# Nanobody mutations against an archaeal SWIM-type domain protein

The starting design is a 124-residue nanobody, modelled against a largely helical face of a SWIM-type domain-containing protein from a Thermoprotei archaeon. Both the structures and the binding changes described here come from prediction, not measurement.

Target sequence: MEREACTTLSQISEDALRLALAKLRARFRGKSKAWLKRCAKRLKDVQRVDVDSWAVKGRPELGDRYPSYLVRVIDGRYRCSCHSPYRPYAAKRRRSVCSHVGSVVLYRLVKRLGGLGDA

Starting nanobody: QVQLVESGGGLVQTGDSLRLSCAASGRTSSLDIMGWFRQAPGKERELVAAIDTGTGTPYYADFAKGRFTISRDNAKNMLYLRMSSLKPEDTAVYYCAAIAPDDGGYVPDLKTYWGQGTQVTVSS

Predicted structure:
């Protein structure tokens, strides 16, 4: 019996999801297992809202303060509304990847592996 | 940039085998995933098989399991698809694809690179 990863991805095989998770882990090598699990748990909460933007539902049990987060791709880079732009010299903070961004990266990779195109 | 060139397509009969090849060139050291997709006339493009370029772990669409084998030659930057027990419904243009980061920098976007495709036609 196949495990359902999220409602929008129910037709994707378990092998495709497993590959996507392995690649997410390889890309964000400095992130903990707990971070990776948060990204996976958020998959059902990701919804594309524009060509380069995704909404991620907030979850208090995952440490979220807001009901929703906006993740965008700007100039080929991911940005999340949970990060402040007020400190432009904070390169370490700009390199800090939240699980909202991670969940969008995972979501998009799963969609591409399923042949559904970029979503 | 990555360039992908497919070869090995052609006209075959039901039950035949065929091996597709894909030569990758350019910035190939950063490829995350390579795979084969196919598109029949009037249908959407669909995944056939994919391979993790780091581990060599394959993934297959349900229709390909047991009939198709994906493999990669790292030294030659070649991706292969061996297709056996071919059926008329396998008739399609087959595309080699690669997923890689767009460029360096903080959390770069991912891009899919496509070959131009090779026609496979399976007659009854």

Residues are numbered sequentially along each chain, not by an antibody scheme. The nanobody's CDR1 and CDR2 loops lie against the target helix bearing Asp15, Leu19, Lys23 and Arg27. CDR3 meets another target helix at Arg108, Leu109 and Arg112, and reaches toward Tyr78 and Arg94. Each variant is compared with the baseline, the best design so far.

1. Tyr106Trp, in CDR3, has a negative predicted effect. The tyrosine hydrogen-bonds to the backbone of target Arg94 and Arg95 and packs against Arg94 and Val97. Tryptophan is larger and lacks the hydroxyl, which may spoil that fit, but the variant cannot be placed reliably enough to tell.

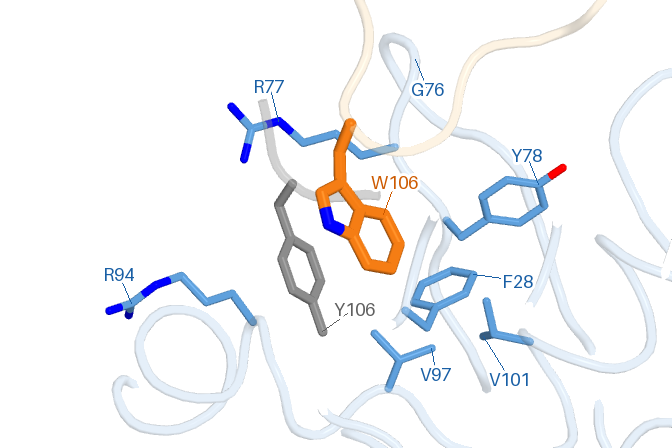
Tyr106Trp near target Tyr78, Arg94 and Val97, with the old side chain gray, the new one orange and target residues blue. Dashes in these pictures mark polar contacts in a single prediction; a bond that most other predictions lack is treated as absent in the text.

2. Asp32Gln, in CDR1, is computed to be neutral. Glutamine keeps the packing and backbone hydrogen bond with target Lys23 but loses the salt bridge to Arg27, so that charge pair seems dispensable. The baseline keeps aspartate.

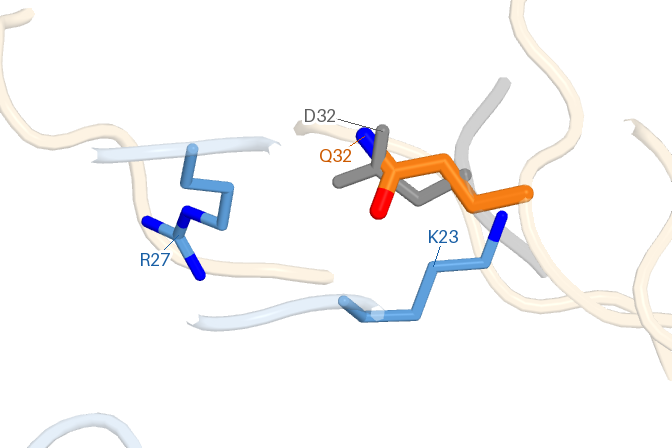
Asp32Gln with target Lys23 and Arg27.

3. For Asp52Leu, in CDR2, the predicted effect is negative. Aspartate rests against target Leu19 and forms a salt bridge with Lys23. Leucine could suit the hydrophobic neighbor but cannot pair with the lysine, a plausible reason why no dependable binding mode emerges.

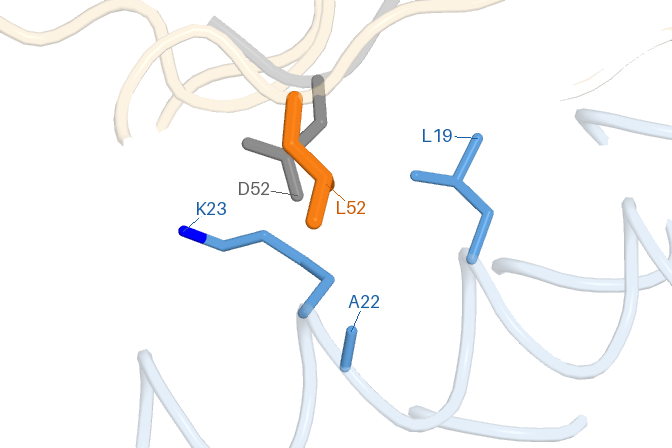
Asp52Leu with target Leu19, Ala22 and Lys23.

4. Ile99Tyr, in CDR3, is computed to be unfavorable. Isoleucine makes a hydrophobic contact with target Leu109. A long aromatic side chain may not fit against this helix, though the variant's placement is too uncertain to show a clash.

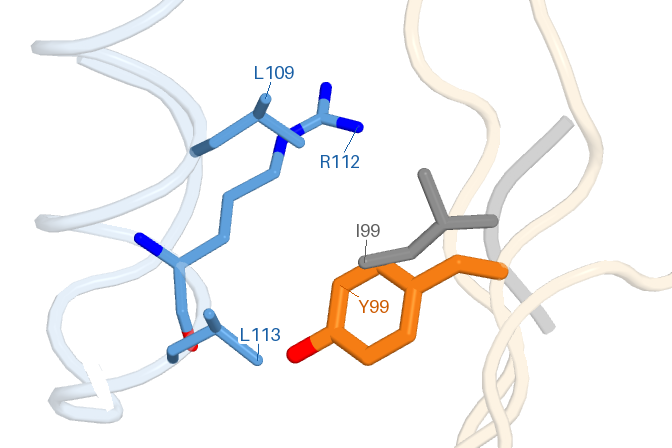
Ile99Tyr with target Leu109, Arg112 and Leu113.

5. Asp52Trp has a strongly negative predicted effect. It removes the charge that pairs with target Lys23 and adds a bulky ring beside Leu19. The model finds no convincing pose, and crowding may compound the loss of charge.

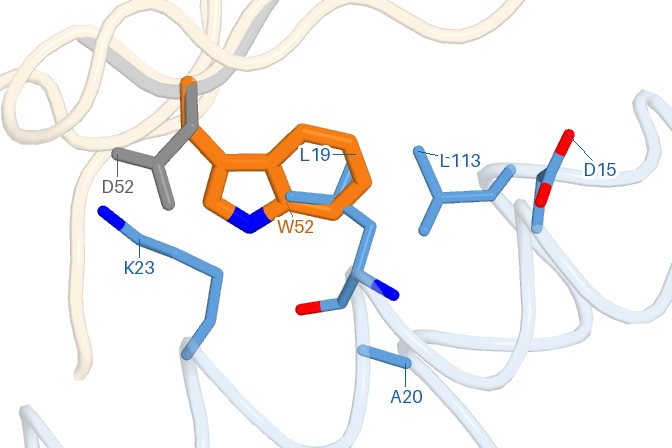
Asp52Trp, laid onto the baseline's pose, near target Leu19 and Lys23.

6. Asp52Glu is computed to be strongly unfavorable, again without a trustworthy pose. Glutamate keeps the negative charge and is only a methylene longer. Charge alone is therefore not enough, and the site beside target Leu19 and Lys23 probably requires aspartate's short reach.

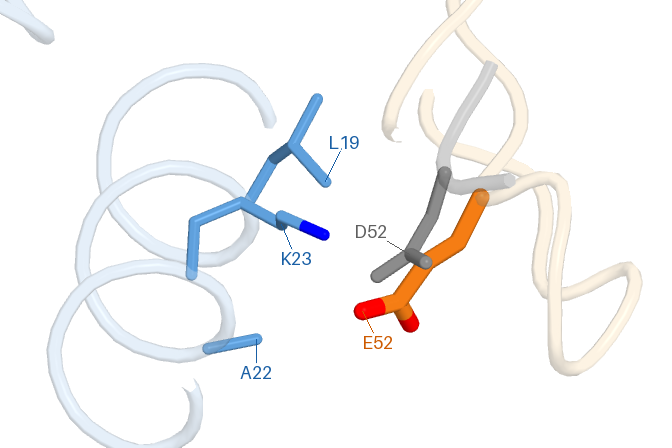
Asp52Glu with target Leu19, Ala22 and Lys23.

7. With Tyr59Phe, in CDR2, the predicted effect is negative. Tyrosine lies against target Asp15 and Leu19, and phenylalanine keeps its ring while dropping the hydroxyl. That hydroxyl has no identified hydrogen bond to the target and the variant's pose is uncertain, so the contacts leave this result unexplained.

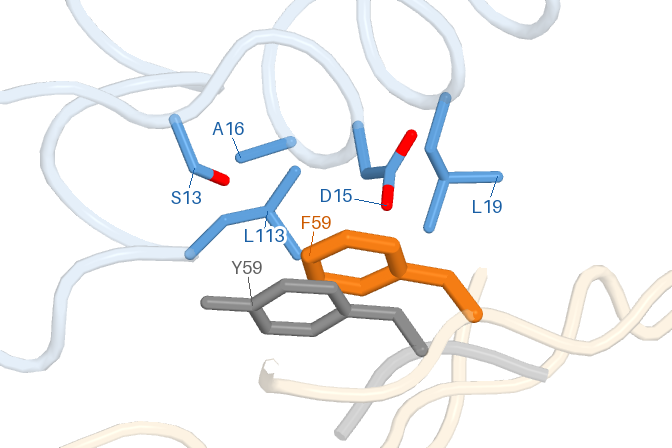
Tyr59Phe near target Ser13, Asp15 and Leu19.

8. Asp52Tyr is computed to be strongly unfavorable and gives no reliable complex. Tyrosine's polar tip cannot supply the salt bridge to target Lys23. Every replacement tried here is larger than aspartate, which suggests a tight site.

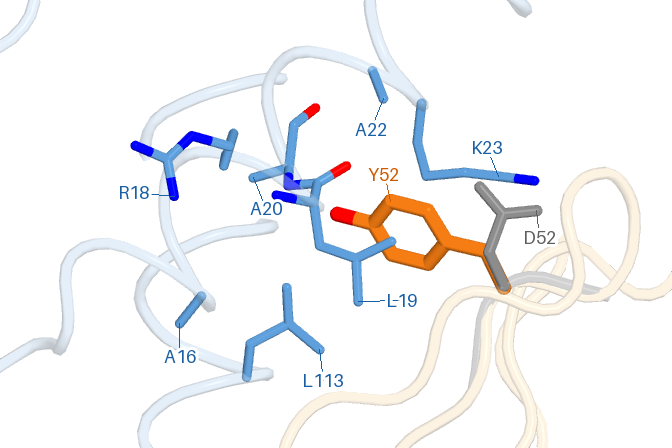
Asp52Tyr, overlaid on the baseline's pose, near target Leu19, Ala22 and Lys23.

9. Tyr59Ala has a positive predicted effect and becomes the baseline. Alanine still touches target Asp15 and Leu19, while the backbone of neighboring nanobody Tyr60 gains hydrogen bonds to Ser13 and Asp15. Nanobody Asp109 loses its backbone bond to target Gly76. Removing the ring, which phenylalanine retained, probably lets this strand settle closer to the target.

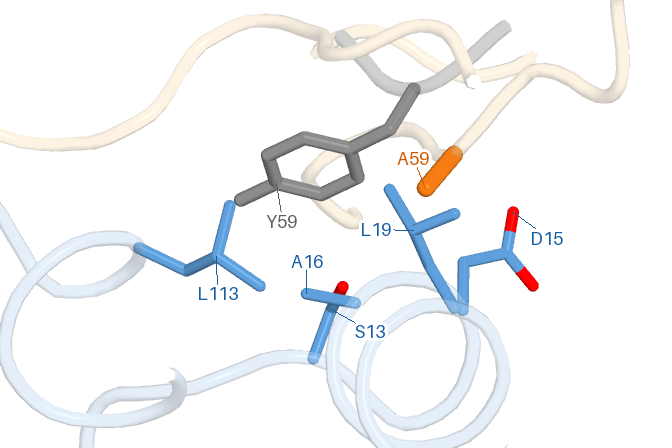
Tyr59Ala near target Ser13, Asp15 and Leu19.

10. The predicted effect of Ala50Val, in CDR2, is negative. Alanine only grazes target Leu19 and Leu113, whereas valine packs against Leu113, as does nanobody Leu47. However, nanobody Tyr60 loses its bond to Asp15, and nanobody Leu110 stops packing against Arg112. The added bulk may prop the surfaces apart.

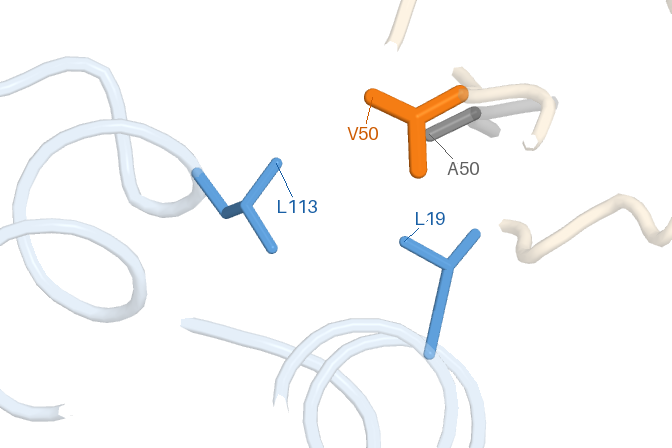
Ala50Val with target Leu19 and Leu113.

11. Ile99Val is computed to be unfavorable. In this baseline, isoleucine packs against target Leu109 and Arg112. The shorter valine hardly reaches Leu109, and nanobody Ile33 loses contact with that leucine too. With tyrosine also faring worse, isoleucine appears well sized for the space.

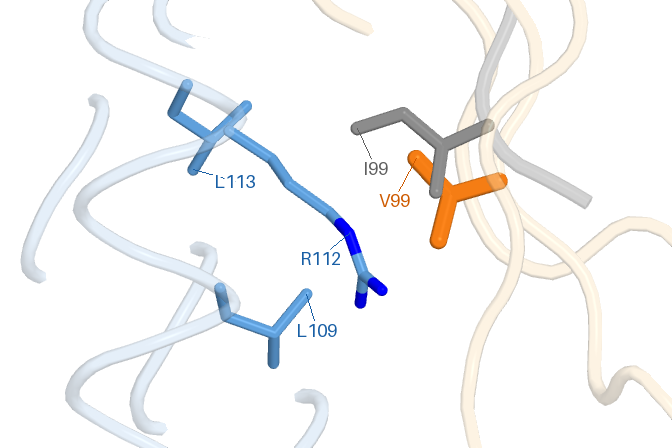
Ile99Val with target Leu109, Arg112 and Leu113.

12. For Leu110Trp, in CDR3, the predicted effect is positive, and the mutation is carried forward. Leucine packs only against target Arg112. Tryptophan keeps the backbone hydrogen bond there and reaches Lys23, Arg27, Val105 and Leu109, spanning both helices. Its broad ring likely suits the hydrophobic residues and the aliphatic stems of lysine and arginine. Nanobody Asp103 also gains a salt bridge to Arg27, although some contacts elsewhere, including Ile33 with target Leu109, are lost.

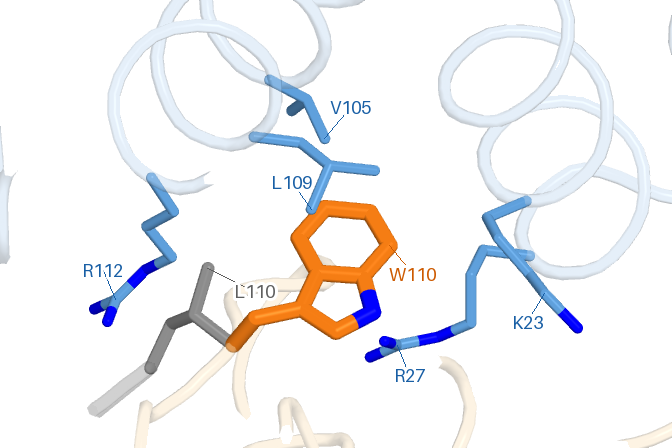
Leu110Trp with target Lys23, Arg27, Val105, Leu109 and Arg112.

13. Tyr106Trp, made on the current baseline, is computed to be neutral and is not kept. The tyrosine now just brushes target Asp75 and Gly76. Tryptophan adds packing against Arg77, while nanobody Asp103 loses its salt bridge and Trp110 its contact with Lys23. The contrast with variant 1 may arise because tyrosine no longer has bonds near target Arg94 to lose.

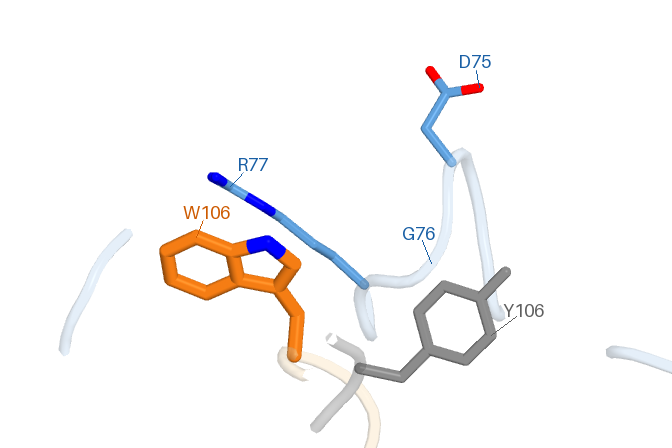
Tyr106Trp with target Asp75, Gly76 and Arg77.

14. Asp103Leu, in CDR3, leaves predicted binding about the same, and the baseline stands. The salt bridge to target Arg27 disappears, and leucine finds no lasting partner. As in variant 2, pairing with this arginine seems to contribute little.

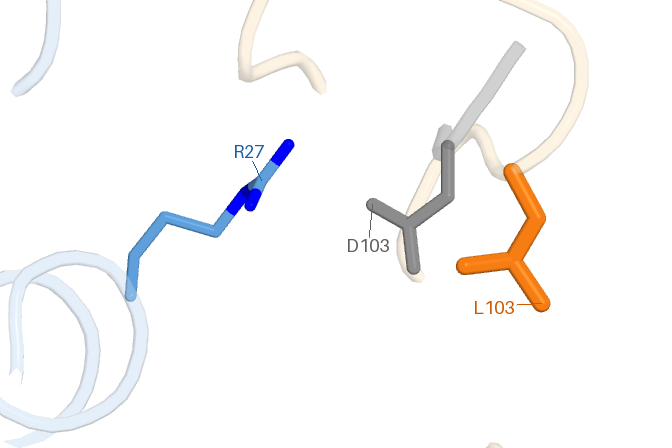
Asp103Leu with target Arg27.

15. The predicted effect of Gly54Pro, in CDR2, is neutral. Both residues only skim target Lys23, though nanobody Tyr60 regains the bond to Asp15 that it lost in variant 12. The loop apparently tolerates proline's rigidity without benefiting, and glycine stays.

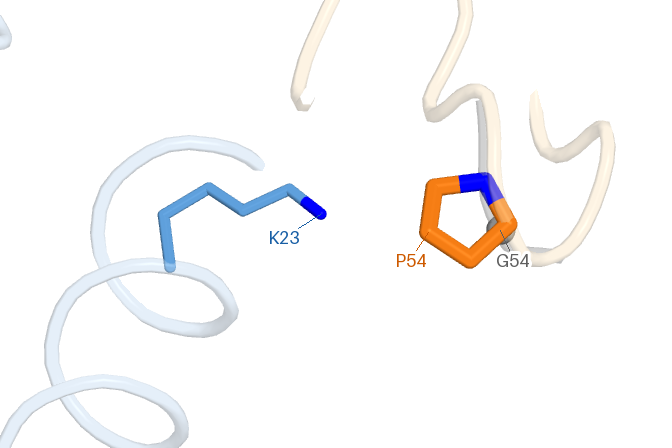
Gly54Pro with target Lys23.

16. Pro101Trp, in CDR3, is computed to be favorable and joins the baseline. Proline scarcely meets target Arg27, whereas tryptophan packs against both Arg27 and Val105. Nanobody Asp32 replaces Asp103 as the arginine's salt-bridge partner, and Ile33 regains target Leu109, while some CDR3 packing against Phe28 and Tyr78 is lost. The ring probably helps by covering more of the patch that Trp110 occupies.

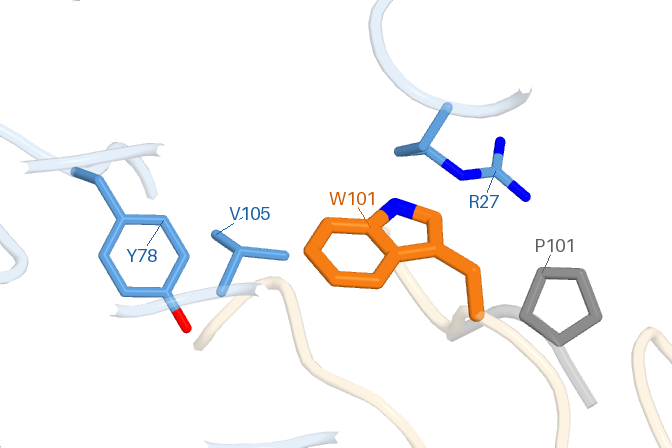
Pro101Trp with target Arg27, Tyr78 and Val105.

17. Tyr106Glu has a neutral predicted effect and is set aside. Tyrosine makes only a glancing contact with target Gly76, and glutamate does little more, at Val73 and Gly76. The new charge finds no partner, consistent with this position now being peripheral.

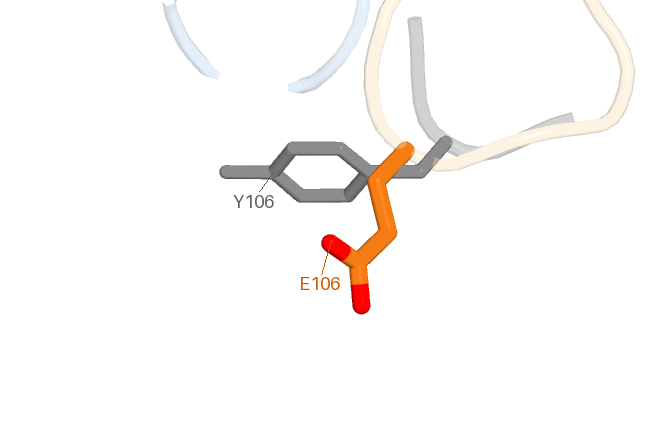
Tyr106Glu, with no target residue close enough to draw.

18. Ala100Ser, in CDR3, is computed to make no appreciable difference, so alanine remains. Neither residue contacts the target consistently, leaving the added hydroxyl nothing to offer the interface.

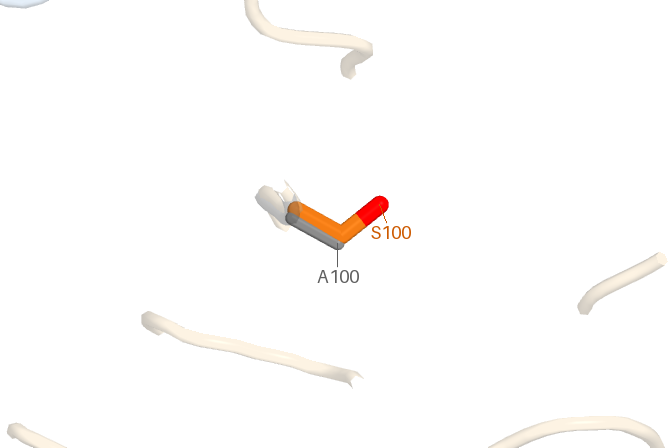
Ala100Ser, with no target residue near enough to show.

The best design overall is Tyr59Ala/Pro101Trp/Leu110Trp. Its interface is modelled with confidence, and its combined predicted effect relative to the start is strongly positive.

Final nanobody: QVQLVESGGGLVQTGDSLRLSCAASGRTSSLDIMGWFRQAPGKERELVAAIDTGTGTPAYADFAKGRFTISRDNAKNMLYLRMSSLKPEDTAVYYCAAIAWDDGGYVPDWKTYWGQGTQVTVSS

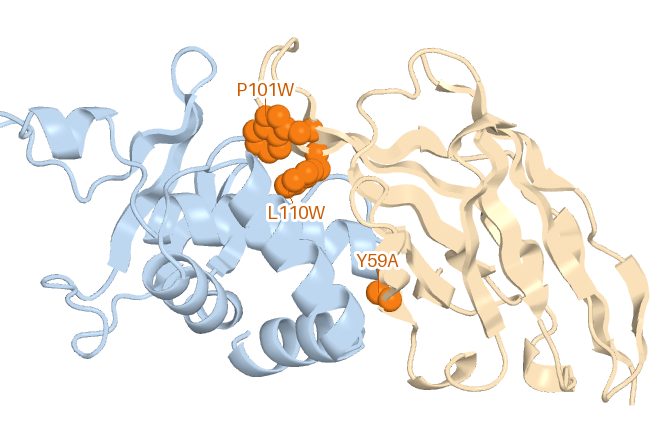
The final complex, with the target pale blue, the nanobody pale orange and the mutated side chains as orange spheres.

Against this target, the predictions favor large aromatic side chains at nanobody positions 101 and 110, covering the patch around target Lys23, Arg27, Val105 and Leu109. They favor isoleucine at 99, which joins Ile33 against target Leu109 and Leu113, and aspartate at 52, paired with Lys23. Alanine is preferred at 50 and 59, where a small side chain seems to let the nanobody sit close to the target. Salt bridges from nanobody Lys65 to target Asp15, and from nanobody Asp109 to Arg108 and Arg112, also feature in the final model but were not tested by mutation.

The predictions argue against enlarging 50 or 52, even when the charge at 52 is kept, against a ring at 59, and against a shorter or aromatic residue at 99. Salt bridges to target Arg27 appear optional, and the changes tried at 54, 100 and, once CDR3 has shifted, 106 offer no computed gain.